Researcher: The surface this binder covers on Rickettsia bellii thymidylate kinase is mostly helical, with a short stretch of loop, and mixes hydrophobic side chains with polar and charged ones. The minibinder has 92 residues.

Target sequence: MSKLKQGTFITFEGGEGIGKSTQCQMLYEYLKSQNIPVILTREVGGTNVAEKMREILVHTDLLPMSELLQAMAARYDHMVKKIIPALQAGNIVICDRFIDSTACYQGLELENGIELVYNLHKDLMPPLMPDLTFFIDVESSIAIERVNSRNMSNKFDVRGLDFYNKIYDCFKGLSKKFPERIVTIKASDLNPEQVHELIKKHLNLI

Starting binder: DAALDRGLVELILMLALLRADPDLDDEDRASVSAIMDILARYLARRRAAGRRPSPIVFPRRKQRVDIEAARRFNGDEFEDFLRRFDVEFRDD

Modeller: Every structure and binding change we discuss is a computational prediction rather than an experimental observation.

Researcher: With aspartate 23 to tyrosine and aspartate 28 to tyrosine, is the binder stronger or weaker than the start?

Modeller: Far weaker, by prediction. In helix 2, Asp28 forms a salt bridge with target Lys81. Tyr28 still contacts target Asn48 and Val49 but has no charge for that bridge. Binder Asp21 also loses its bridge to target Lys52, while loop position 23 gives up only a glancing contact. Lost charge pairing is a plausible cause, though the substitutions aren't separated.

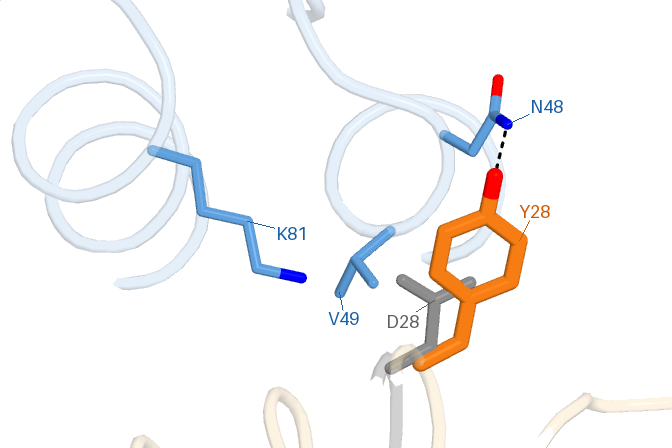
Aspartate 28 to tyrosine, with the old side chain gray, the new one orange, and target Asn48, Val49 and Lys81 blue. These views use one predicted model apiece and draw its polar contacts as dashes; some don't hold up in repeat predictions, and the text doesn't count them.

Researcher: How does aspartate 28 to valine, with leucine 39 to isoleucine, change affinity?

Modeller: It is predicted to lower it. Val28 rests against target Val49 but can neither hydrogen-bond to Asn48 nor pair with Lys81. The binder's Asp21 bridge disappears again, and position 39 in helix 2 loses a faint contact with target Leu124. The start remains the running best.

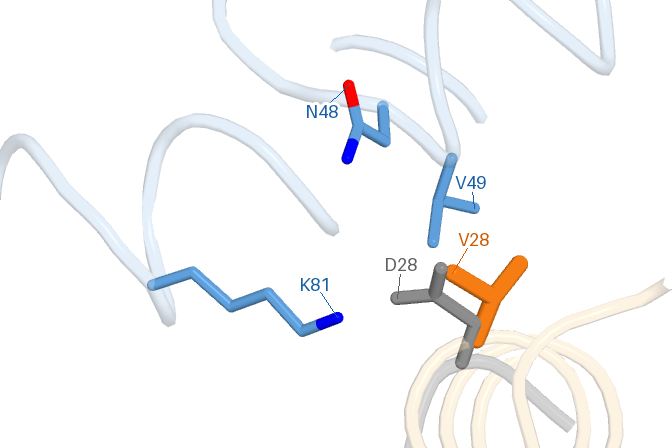
Aspartate 28 to valine, beside target Asn48, Val49 and Lys81.

Researcher: Would valine 32 to isoleucine plus isoleucine 38 to lysine be a step backward?

Modeller: More like standing still, in the predictions, so neither is kept. Both sit in helix 2. Ile32 meets target Val49 as valine did. Lys38 keeps contact with target Tyr76, presumably through its hydrocarbon stem, and adds packing and a backbone hydrogen bond at Leu124. Binder Met14, meanwhile, loses target Ile56.

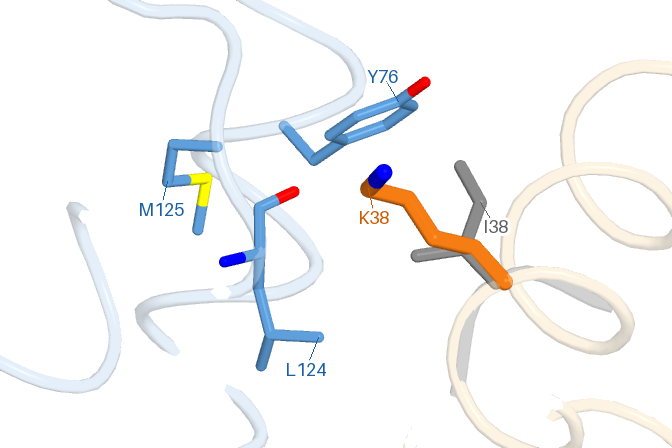
Isoleucine 38 to lysine, with target Tyr76, Leu124 and Met125.

Researcher: Does methionine 14 to arginine, with isoleucine 67 to glutamate, loosen the binder's hold?

Modeller: No, the modelled hold is about the same, and the running best stands. In helix 1, Met14 lies against target Ile56 and Gln70, which Arg14 only grazes. Binder Leu18 gains contact with target Met53, perhaps compensating. Position 67, in helix 3, has no lasting target contact either way.

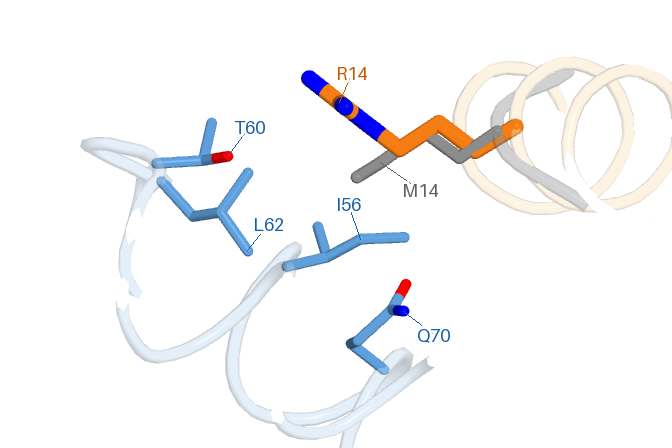
Methionine 14 to arginine, with target Ile56, Thr60, Leu62 and Gln70.

Researcher: Can I order aspartate 28 to valine with arginine 64 to asparagine without worrying about losing binding?

Modeller: No, predicted binding drops. Asn64, in helix 3, preserves arginine's hydrogen bond to the backbone of target Asp61. Val28 again forfeits target Asn48 and Lys81, and binder Asp21 loses its bridge. Every variant replacing Asp28 has fared worse, whatever accompanied it, which suggests that its carboxylate matters.

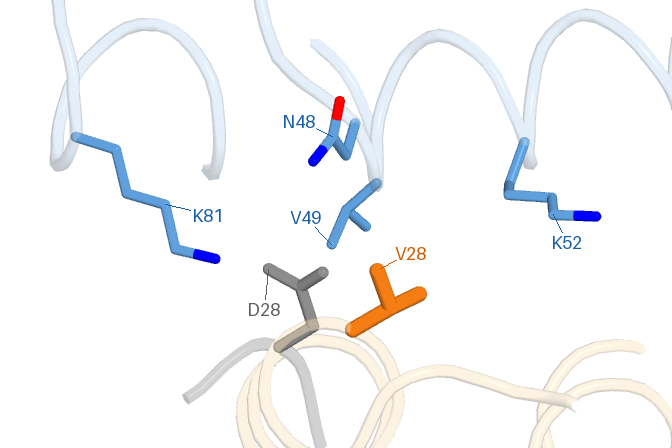
Aspartate 28 to valine, with target Asn48, Val49, Lys52 and Lys81.

Researcher: What would you expect from glycine 7 to alanine together with leucine 11 to serine?

Modeller: Expect roughly unchanged binding, so neither carries forward. In helix 1, Leu11 nestles against target Leu69, Gln70 and Ala73, whereas the small, polar Ser11 only skims the surface. Ala7 makes fuller contact with target Met65 than glycine did. Either that offsets the loss, or the leucine contributes less than its contacts imply.

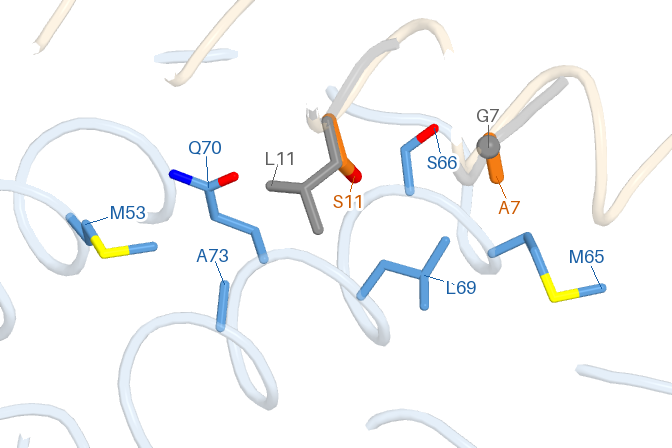
Leucine 11 to serine and glycine 7 to alanine, near target Met65, Ser66, Leu69, Gln70 and Ala73.

Researcher: Is the variant with leucine 11 to methionine and aspartate 21 to glutamine stronger or weaker than the running best?

Modeller: Neither; it is computed to bind about equally and isn't kept. Met11 retains target Leu69 and Gln70. In the binder's loop, Gln21 trades the salt bridge with target Lys52 for packing against Ile56. That bridge therefore looks replaceable, which points further toward Asp28's own contacts as the reason for the earlier losses.

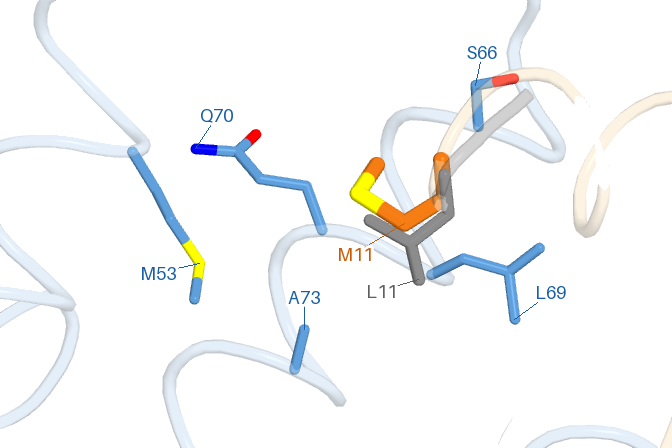
Leucine 11 to methionine, near target Leu69, Gln70 and Ala73.

Researcher: What do isoleucine 38 to leucine and glutamine 63 to tyrosine do to affinity?

Modeller: They probably raise it, according to the prediction, and this becomes the running best. Leu38 keeps target Tyr76 and also reaches Leu124. In helix 3, where Gln63 had no lasting contact, Tyr63 settles against the target's Leu63. Both plausibly bury more hydrophobic surface, but neither can take the credit alone.

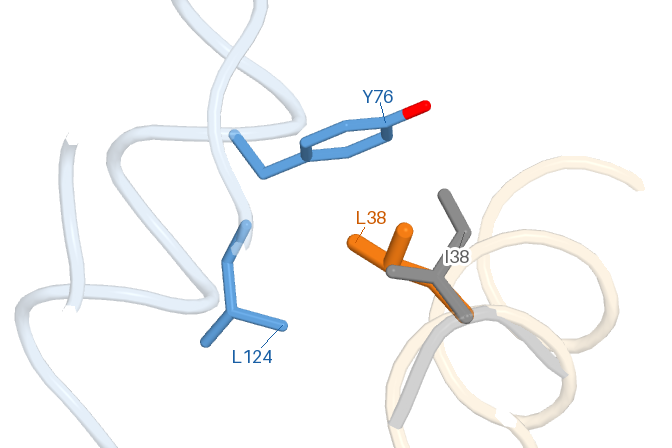
Isoleucine 38 to leucine, with target Tyr76 and Leu124.

Researcher: Would adding alanine 3 to valine and isoleucine 35 to leucine set that design back?

Modeller: Yes, modelled binding worsens, so both are dropped. Val3, in helix 1, makes fuller contact with target Met65, and Leu35, in helix 2, adds target Ala73 while keeping Tyr76. Binder Leu11 loses target Gln70, but the changes are mostly gains and don't explain the decline.

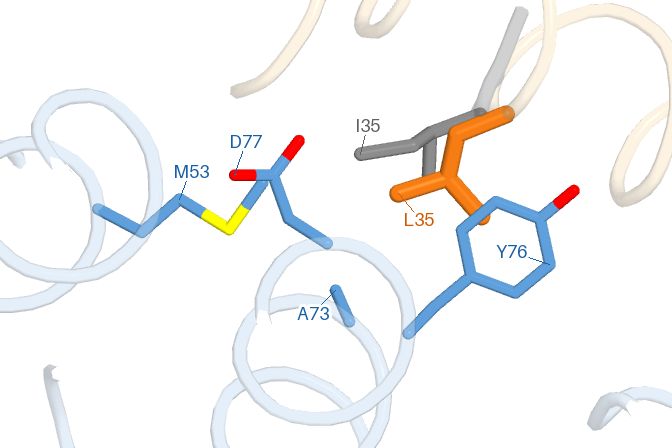
Isoleucine 35 to leucine, with target Met53, Ala73, Tyr76 and Asp77.

Researcher: Does isoleucine 35 to phenylalanine, with arginine 64 to asparagine, reduce the hold?

Modeller: No, the predicted hold is essentially unaffected, and the running best stays. The larger Phe35 keeps target Tyr76 and adds Ala73 and Met125. In the running best, Arg64 touches target Thr60 and Leu62 and makes both a salt bridge and a hydrogen bond with Asp61; Asn64 retains only Thr60. Gains and losses may cancel.

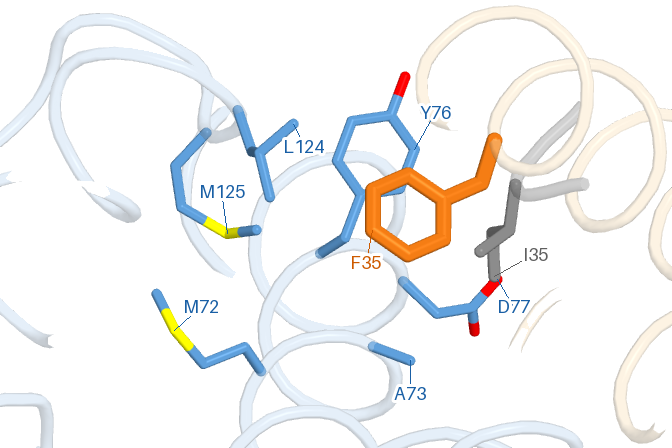
Isoleucine 35 to phenylalanine, near target Ala73, Tyr76 and Met125.

Researcher: Could I order arginine 6 to alanine with leucine 11 to threonine and not sacrifice binding?

Modeller: Yes, binding is predicted to improve, and both helix 1 substitutions join the running best. Arg6 had no stable target contact, while Ala6 brushes target Leu63 and Ser66. Thr11 keeps target Leu69 but gives up Gln70 and Ala73, and binder Leu18 gains target Met53. Smaller side chains might let the helix seat better, though the contacts offer no clear explanation.

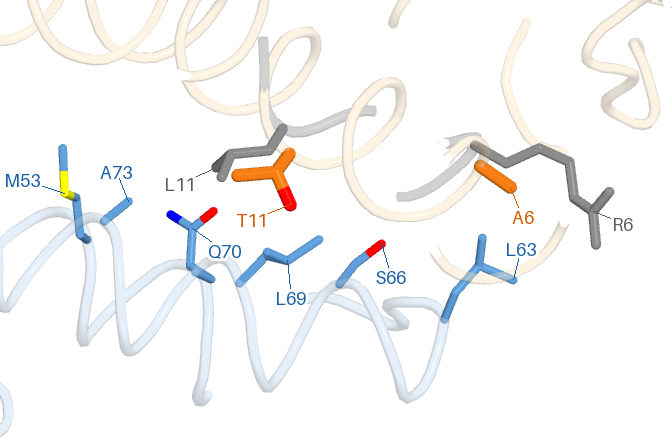
Leucine 11 to threonine and arginine 6 to alanine, near target Met53, Leu63, Ser66 and Leu69.

Researcher: What should I expect from leucine 13 to methionine plus alanine 70 to leucine?

Modeller: Expect weaker binding, most likely, so this variant is set aside. Neither position 13 in helix 1 nor position 70 in helix 3 steadily touches the target, before or after. Elsewhere, binder Gly7 and Glu10 lose hydrogen bonds to target Ser66 and the Leu63 backbone, respectively, although other packing appears. Any effect seems indirect.

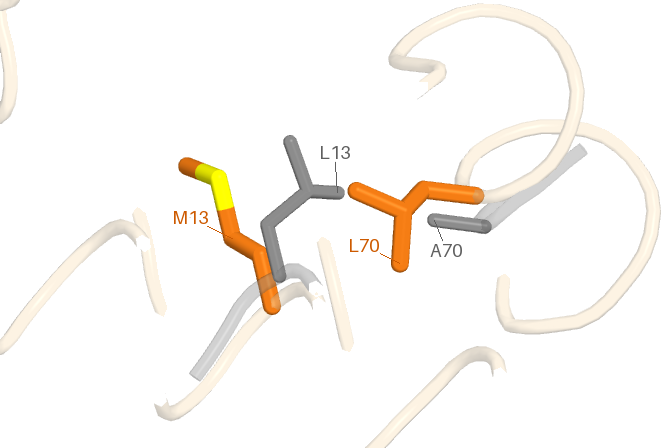
Leucine 13 to methionine and alanine 70 to leucine, with no target residue close enough to draw.

Researcher: Does leucine 13 to methionine with valine 65 to aspartate give a stronger or weaker binder than the running best?

Modeller: Neither; predicted binding is equivalent, and nothing is carried forward. Position 65 in helix 3, like position 13, lacks a lasting target contact with either side chain. Binder Ile35 gains target Met53 without evident benefit. Met13, then, doesn't always come with a loss.

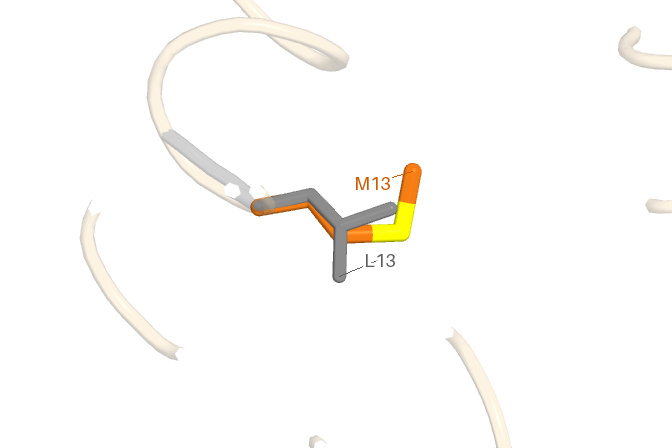
Leucine 13 to methionine, with no target residue near enough to show.

Researcher: How is affinity affected by glycine 50 to glutamine with alanine 70 to leucine?

Modeller: It is computed to rise slightly, so both are kept. Neither the binder's loop position 50 nor position 70 engages the target, before or after, so contacts don't account for the gain. Leu70 also appeared in a variant that fared worse, a reason not to credit it alone.

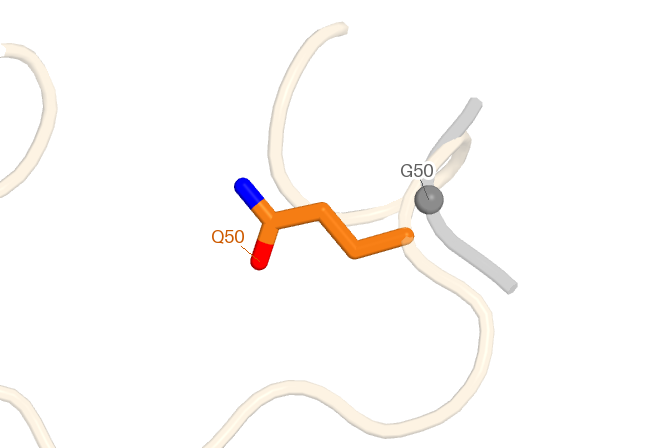
Glycine 50 to glutamine, with no target residue within drawing range.

Researcher: Which design is best overall?

Modeller: That last variant, which is predicted to bind far better than the start, with a confidently modelled interface. It carries arginine 6 to alanine, leucine 11 to threonine, isoleucine 38 to leucine, glycine 50 to glutamine, glutamine 63 to tyrosine and alanine 70 to leucine.

Final binder: DAALDAGLVETILMLALLRADPDLDDEDRASVSAIMDLLARYLARRRAAQRRPSPIVFPRRKYRVDIEALRRFNGDEFEDFLRRFDVEFRDD

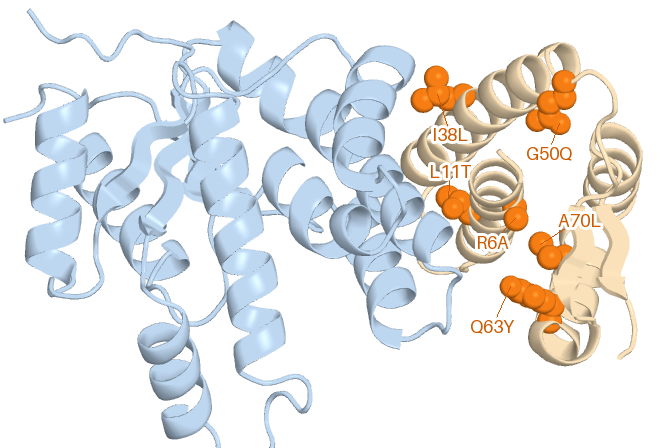
The whole final complex, with the target pale blue, the binder pale orange, and side chains that differ from the start as orange spheres.

Researcher: What does this target want from a binder?

Modeller: The predictions favor a hydrophobic face with specific polar partners. On helix 1, binder Leu4 and Leu8 cover the target's Met65 and Leu69 patch, while binder Met14, Leu15 and Leu18 cover its Met53 and Ile56 patch. Binder Glu10 hydrogen-bonds to target Ser66 and the Leu63 backbone. Position 11 needn't be large: threonine is favored there alongside Ala6.

On helix 2, they favor aspartate at 28, facing target Asn48 and Lys81, followed by Val32, Ile35, Leu38 and Tyr42 packing along target Val49, Tyr76 and Leu124. Leu38 is favored together with Tyr63, although their added contacts don't persist in the final model. Several of these interface positions were never varied, so their case rests on contacts alone.

Above all, the predictions argue against swapping Asp28 for an uncharged residue such as valine or tyrosine. They also disfavor pairing Val3 with Leu35, or Met13 with Leu70, in the binder, even though both variants bring new contacts.